Researcher: The target is a bacterial HicB family antitoxin from a type II toxin-antitoxin system.

Target sequence: MKNTMEIDGHRAIIQFDPDIDMFRGEFIGLNGGADFYARDVAGLRKEGAVSLKVFLEMCHEDGVEPRRSYSGRFNLRISPELHASAAAAAAAEGKSLNQWIASTLGAILL

Starting antibody Fv, numbered sequentially along each chain: VH: EVQLVESGGGLVQPGGSLRLSCAASGFTITYQQIHWVRQAPGKGLEWVASIRPYYGFAYYADSVKGRFTISADTSKNTAYLQMNSLRAEDTAVYYCARDHPAYPLISSYWGQGTLVTVSS VL: DIQMTQSPSSLSASVGDRVTITCRASQSIDLQLAWYQQKPGKAPKLLIYSTSRLKSGVPSRFSGSRSGTDFTLTISSLQPEDFATYYCQQAYTNPITFGQGTKVEIK

Modelled complex:
Amino acid sequence: MKNTMEIDGHRAIIQFDPDIDMFRGEFIGLNGGADFYARDVAGLRKEGAVSLKVFLEMCHEDGVEPRRSYSGRFNLRISPELHASAAAAAAAEGKSLNQWIASTLGAILL
Amino acid sequence: EVQLVESGGGLVQPGGSLRLSCAASGFTITYQQIHWVRQAPGKGLEWVASIRPYYGFAYYADSVKGRFTISADTSKNTAYLQMNSLRAEDTAVYYCARDHPAYPLISSYWGQGTLVTVSS
Amino acid sequence: DIQMTQSPSSLSASVGDRVTITCRASQSIDLQLAWYQQKPGKAPKLLIYSTSRLKSGVPSRFSGSRSGTDFTLTISSLQPEDFATYYCQQAYTNPITFGQGTKVEIK
């Protein structure tokens, strides 16, 4: 997955913010605003580590679970044409549509 | 124990200036988002301004933009609201508040408030 | 700006009553809604965030729900300490905005 970085075992999405001429990082899988800003990779690693530590401490103080829970279930809306193509691809591999989508996402994202 | 203590309120004439302070204890404001929210007598709550002290990012309600300046001194663990060109409609109790960790813009801790009265 | 319309503006109730307060957003705000309690002369206190999540230490008699852009705070069995003014607040976008408040009074 492009535009990501791992900091202390947590993955963050990195995006350029042109309004302030900085990169913004945001941790995947955490509740809320564990975001950070820097102008280069070294800065992003440093600021991300600080943000993560502060976020975890703040969650502890407030009694909030820091990790976002995902059930592994979600709703998907796609065009009928894409749906048909995905169903055909799944059938060709002997998979359910759900299994095929899961393995395809895994191949792209991991 | 998390505490926010506002000070600096008082009586001021229209067109005057006043500086409010929000002293924090039990946590470090450097990495937090701090808000000022006001409440006119007998009225509801109105967001005024926010700051992220570490980055220096500041945000303002349209009603105060250009007249109020939010700032922070991280060495004193204190946020400030400089209020210039005060109007009668700025009369309110001013609260400072700290963000909820999981939901920015939602305030999990509030100070006791400080009253600002703008009157001739 | 997102308008938050709270109703009723006031209500009278007895200890033990079920109390329901409604807040309508002028547009979709997803689940980004909070409820605050405020007693006279005191600062607001966060009760509920993200529509239905209770802040630590808030009694389980408080609950929150959503139907579309209509949000509801429910107090299942009103207690003497619950007589206060309640505010909803959207946190979906700047500027953050509050409802006008609902005063809950004895009888």

Modeller: All structures and outcomes here are predicted; none is measured.

Researcher: Are heavy Gly26Asp and Phe57Tyr worth making?

Modeller: Probably not; binding is predicted to fall sharply. Heavy Gly26 has no stable contact, while heavy Phe57 rests against target Ile20 and Tyr37. A hydroxyl might suit that greasy patch poorly, or the loop might need glycine's flexibility, but the mutant has no reliable pose to tell us.

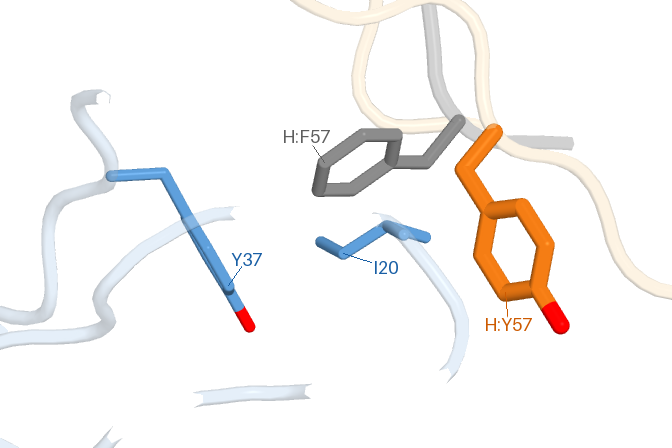
Heavy Phe57Tyr overlaid on the parent pose beside target Ile20 and Tyr37, with the old side chain gray, the new orange and the target blue. Dashes in these pictures mark polar contacts in a single prediction; the text counts only contacts that most of the models share.

Researcher: Do heavy Pro101Val and Tyr103Asn make a tighter or looser binder?

Modeller: Neither; predicted affinity is about the same, so the parent sequence stays. Valine keeps proline's contacts with target Met58, Cys59 and Asp62, adds Phe55 and Val64, and hydrogen-bonds to Asp62 through its backbone. Heavy position 103 makes no steady contact either way. Losses elsewhere, including heavy Phe57 against target Ile20, may offset the gains.

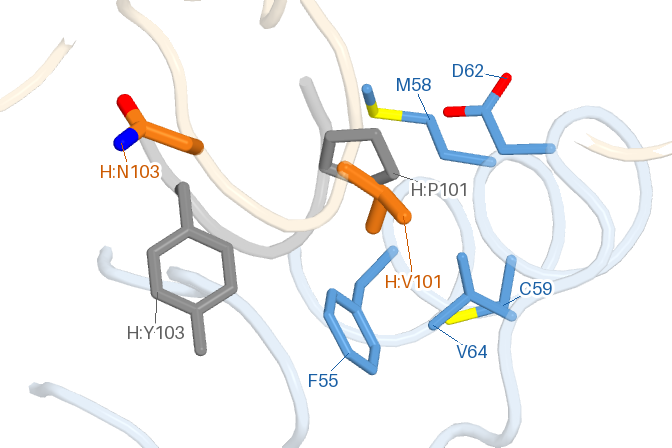
Heavy Pro101Val and Tyr103Asn, with target Phe55, Met58, Cys59, Asp62 and Val64.

Researcher: Does a mutant with heavy Tyr54Arg and Pro101Val bind more tightly?

Modeller: Yes, far more tightly by prediction, and it becomes the parent sequence. Heavy Tyr54 touches and hydrogen-bonds to target Glu47; arginine forms a salt bridge instead, and heavy Tyr55 gains a hydrogen bond to the same glutamate. Heavy Val101 sits against target Met58, Cys59 and Val64. Charge pairing plausibly helps, though neither replacement is tested alone.

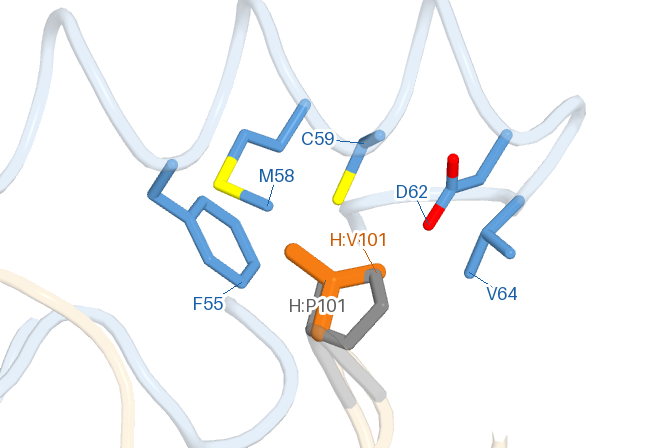
Heavy Pro101Val, with target Phe55, Met58, Cys59, Asp62 and Val64.

Researcher: Are heavy Tyr31Phe, Arg52Ile, Val101Leu and Pro104Gln expected to increase affinity?

Modeller: No; a large decrease is expected, and the pose shifts. Heavy Ile52 cannot keep the salt bridge to target Asp35, heavy Leu101 leaves the target's Met58 patch for Gly33, and heavy Gln104 loses target Gly32. Heavy Phe31 still meets target Val50 and Val54, so the other changes look likelier causes.

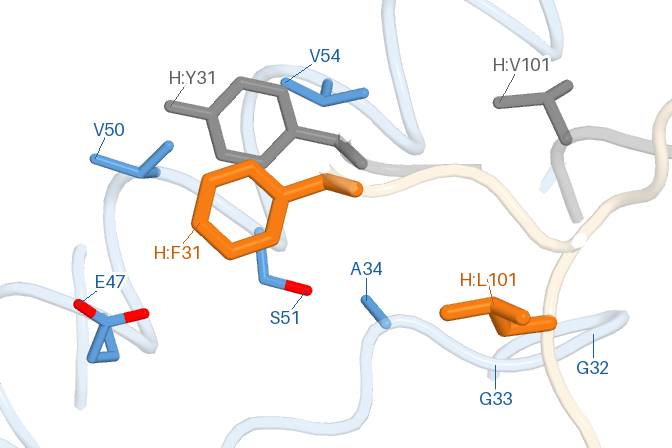
Heavy Val101Leu and Tyr31Phe near target Gly33, Val50 and Val54, with the parent overlaid on the new pose.

Researcher: Would heavy Phe27Thr, Tyr55Lys and Ala102Asp with light Tyr49Val be worthwhile?

Modeller: Probably not; predicted binding drops steeply, and no dependable pose emerges. In the parent, heavy Tyr55 lies against target Phe36 and Tyr37, while heavy Ala102 touches target Asn31 and pairs backbones with Gly32. Charged side chains may fit both sites badly. Heavy Phe27 and light Tyr49 only graze the target.

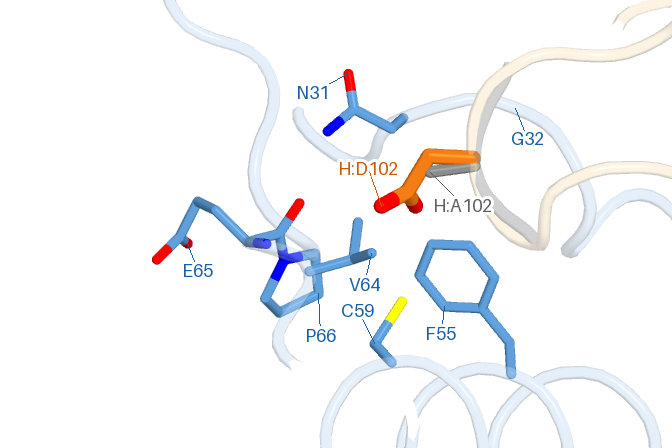
Heavy Ala102Asp overlaid on the parent pose, near target Asn31 and Gly32.

Researcher: Is the heavy Tyr55Leu and Phe57Leu mutant tighter or looser than the parent sequence?

Modeller: Much looser, as modelled. The parent's two rings cover target Ile20, Phe36 and Tyr37, and heavy Tyr55 hydrogen-bonds to target Glu47 and the Tyr37 backbone. Leucine offers neither a flat face nor a hydroxyl, so hydrophobicity alone seems insufficient, though the mutant cannot be placed with confidence.

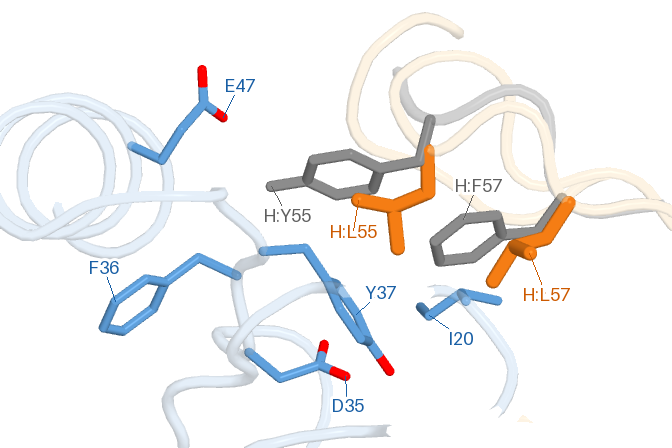
Heavy Tyr55Leu and Phe57Leu overlaid on the parent pose, with target Ile20, Phe36, Tyr37 and Glu47.

Researcher: Do heavy Arg54Lys, Phe57Glu, Pro104Ile and Tyr109Asp tighten binding?

Modeller: No, computed binding is far weaker. Heavy Lys54 keeps the bridge to target Glu47, but heavy Glu57 trades ring packing for a hydrogen bond to target Tyr37. Heavy Ile104 and Asp109 lose touch with target Gly32 and Asp62, respectively. The antibody shifts, and heavy Val101 leaves its patch. Added negative charge may be unwelcome on this acidic surface.

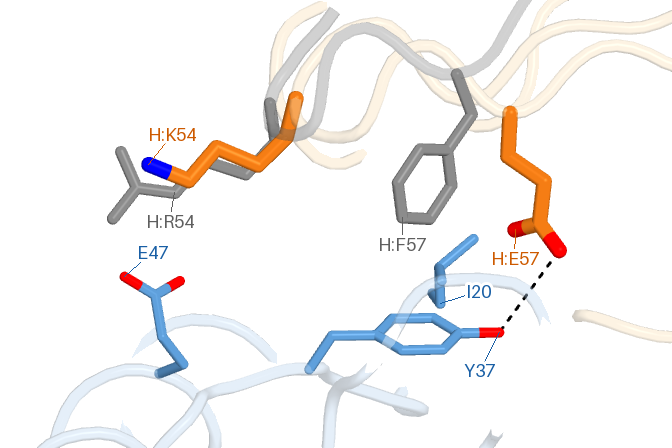
Heavy Phe57Glu and Arg54Lys, with target Ile20, Tyr37 and Glu47.

Researcher: Should affinity rise with heavy Gln32His, Tyr55Val and Pro104Gln plus light Arg53Lys?

Modeller: No; a large fall is expected. Heavy His32 still meets target Met58, and light position 53 remains marginal. Heavy Val55 touches target Tyr37 but loses Phe36 and tyrosine's hydrogen bonds. Heavy Gln104 and Ala102 both let go of target Gly32. Either set of losses could matter.

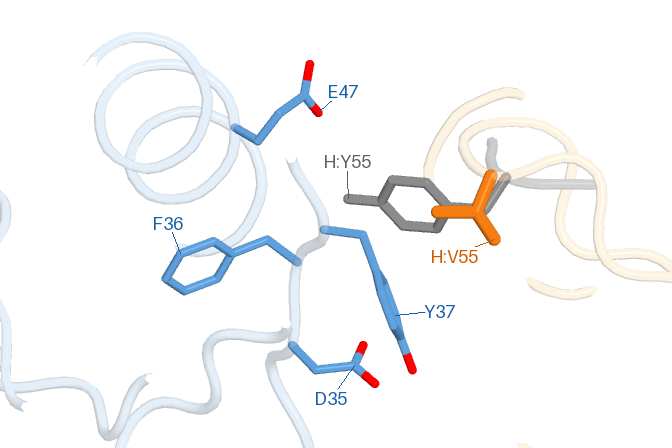
Heavy Tyr55Val, with target Asp35, Phe36, Tyr37 and Glu47.

Researcher: What about heavy Gln33Trp, Tyr103Asn and Pro104Asn with light Asn94Tyr? Worth it?

Modeller: Probably, yes. A gain in binding is predicted, and this becomes the parent sequence. None of the new side chains holds a steady target contact, and heavy positions 102 to 104 release target Asn31 and Gly32. Meanwhile heavy Tyr31 gains packing and a hydrogen bond with target Glu47, and heavy Val2 reaches target Glu61. The benefit may be indirect, through loop shape, and cannot be assigned to one replacement.

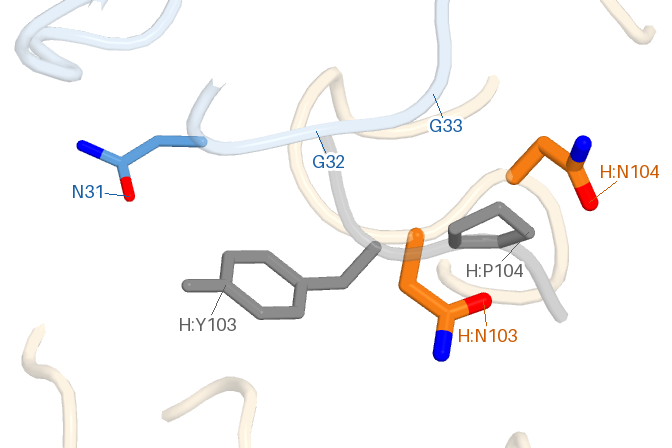
Heavy Tyr103Asn and Pro104Asn, with target Asn31, Gly32 and Gly33.

Researcher: With heavy His100Tyr and Val101Thr, is binding tighter or looser?

Modeller: Far looser, by prediction. In this parent, heavy His100 touches target Asp62, and heavy Val101 nestles among target Phe55, Met58, Cys59 and Val64. In the mutant's shifted pose, heavy Tyr100 occupies much of that patch, heavy Thr101 moves to target Asn31, and heavy Arg52 loses its bridge to target Asp35. A bulky ring may be displacing the more polar threonine.

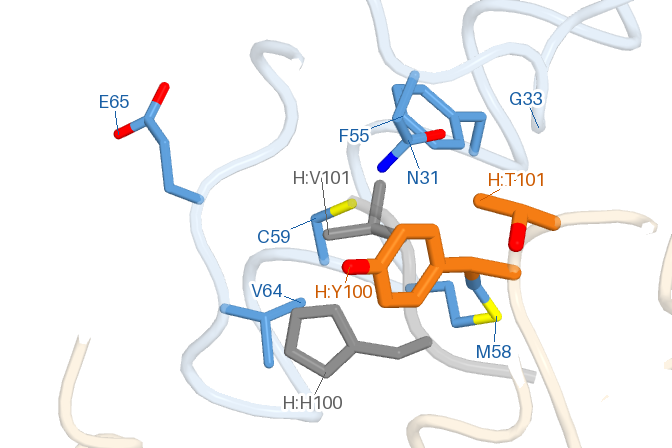
Heavy Val101Thr and His100Tyr near target Asn31, Phe55, Met58 and Val64, with the parent overlaid on the new pose.

Researcher: Does heavy Phe27Tyr with light Tyr49Ser bind more tightly?

Modeller: No, much less tightly in the prediction. Either ring at heavy position 27 just brushes target Glu61, and light Ser49 loses only a faint contact with target Val64. These small differences do not explain the drop.

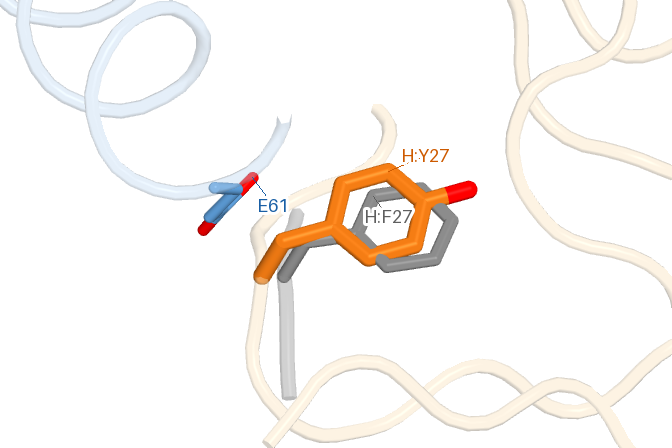
Heavy Phe27Tyr beside target Glu61.

Researcher: Are heavy Phe27Ile and Phe57Leu expected to raise affinity?

Modeller: No; a steep decrease is expected. Heavy Leu57 keeps target Tyr37 but loses Ile20, suggesting that phenylalanine spans them better. Heavy Ile27 still skims target Glu61, although heavy Val2 loses its contact there.

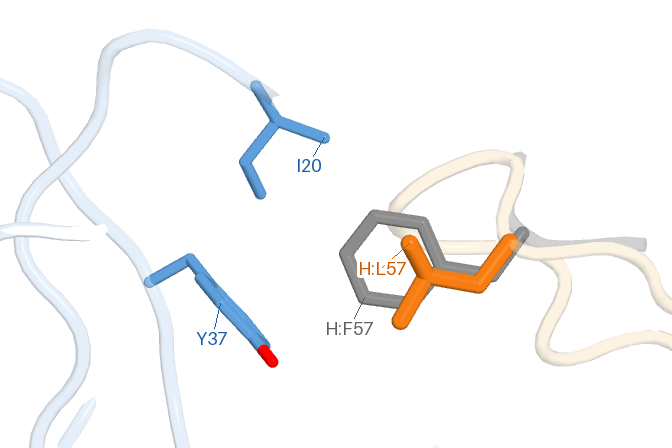
Heavy Phe57Leu, with target Ile20 and Tyr37.

Researcher: Is heavy Val101Ile with light Ser56Thr worth trying?

Modeller: Probably not; predicted binding falls a long way. Heavy Ile101 retains valine's backbone hydrogen bonds to target Gly33 and Asp62 and all its packing except against Asp62. Light Thr56, like serine, only grazes the target. The extra methyl at heavy 101 might crowd the site, but the contacts hardly account for so large a loss.

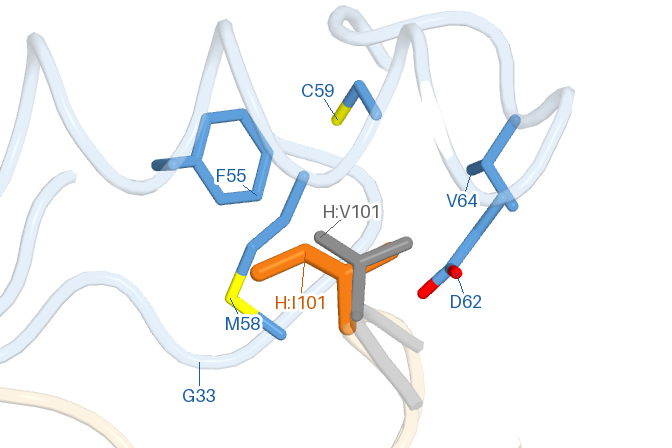
Heavy Val101Ile, with target Gly33, Phe55, Met58, Cys59, Asp62 and Val64.

Researcher: Do heavy Tyr55Met and Val101Phe tighten or loosen binding?

Modeller: They are predicted to loosen it greatly. Heavy Met55 keeps only packing against target Tyr37. Heavy Phe101, perhaps too large for valine's site, ends up brushing target Glu65 and Pro66. The pose changes, and heavy Tyr31 no longer rests on target Glu47 or Val54.

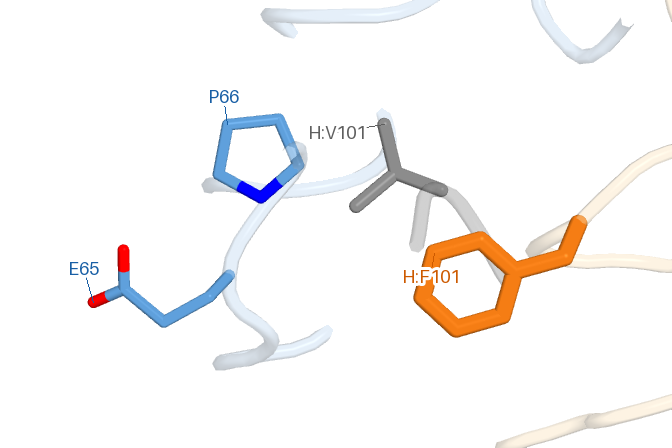
Heavy Val101Phe near target Glu65 and Pro66, with the parent overlaid on the new pose.

Researcher: Does the heavy Tyr31Lys and Tyr109Lys mutant bind more tightly than the parent sequence?

Modeller: No, its modelled binding is far weaker. Heavy Lys31 gains a salt bridge to target Glu47 but loses Val54, while heavy Lys109 loses tyrosine's hydrogen bond to the target Glu61 backbone. Complementary charge apparently cannot make up for what the tyrosines provide.

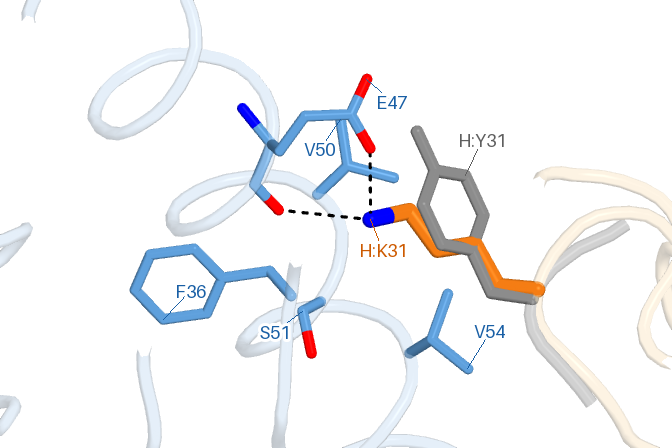
Heavy Tyr31Lys, with target Glu47, Val50 and Val54.

Researcher: Which design comes out best overall?

Modeller: The one carrying heavy Gln33Trp, Tyr54Arg, Pro101Val, Tyr103Asn and Pro104Asn with light Asn94Tyr. It is predicted to bind far better than the start, with moderate confidence in its interface.

Final sequence: VH: EVQLVESGGGLVQPGGSLRLSCAASGFTITYQWIHWVRQAPGKGLEWVASIRPRYGFAYYADSVKGRFTISADTSKNTAYLQMNSLRAEDTAVYYCARDHVANNLISSYWGQGTLVTVSS VL: DIQMTQSPSSLSASVGDRVTITCRASQSIDLQLAWYQQKPGKAPKLLIYSTSRLKSGVPSRFSGSRSGTDFTLTISSLQPEDFATYYCQQAYTYPITFGQGTKVEIK

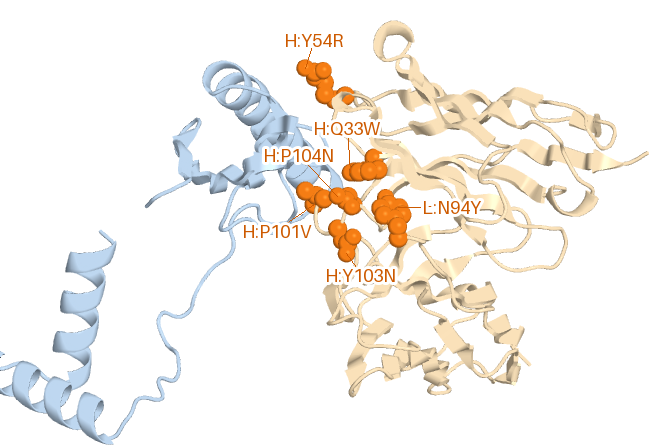
The final complex, with the target pale blue, the antibody pale orange and side chains that differ from the start as orange spheres.

Researcher: What does this target want from a binder?

Modeller: The predictions favor a heavy-chain interface that pairs arginines with target acids: heavy Arg52 with Asp35, heavy Arg54 with Glu47, and heavy Arg98 with Glu61 and Asp62. They also favor aromatic rings: heavy Tyr31 over the target helix at Val50 and Val54, heavy Tyr55 along the target strand at Phe36 and Tyr37, and heavy Phe57 across target Ile20 and Tyr37. Compact, nonpolar heavy Val101 suits the target patch of Phe55, Met58, Cys59 and Val64.

They argue against replacing those rings, putting larger or polar residues at heavy 101, adding acids, or giving up packing merely to gain a charge. Every mutant combines replacements, so these preferences for single positions remain inferences.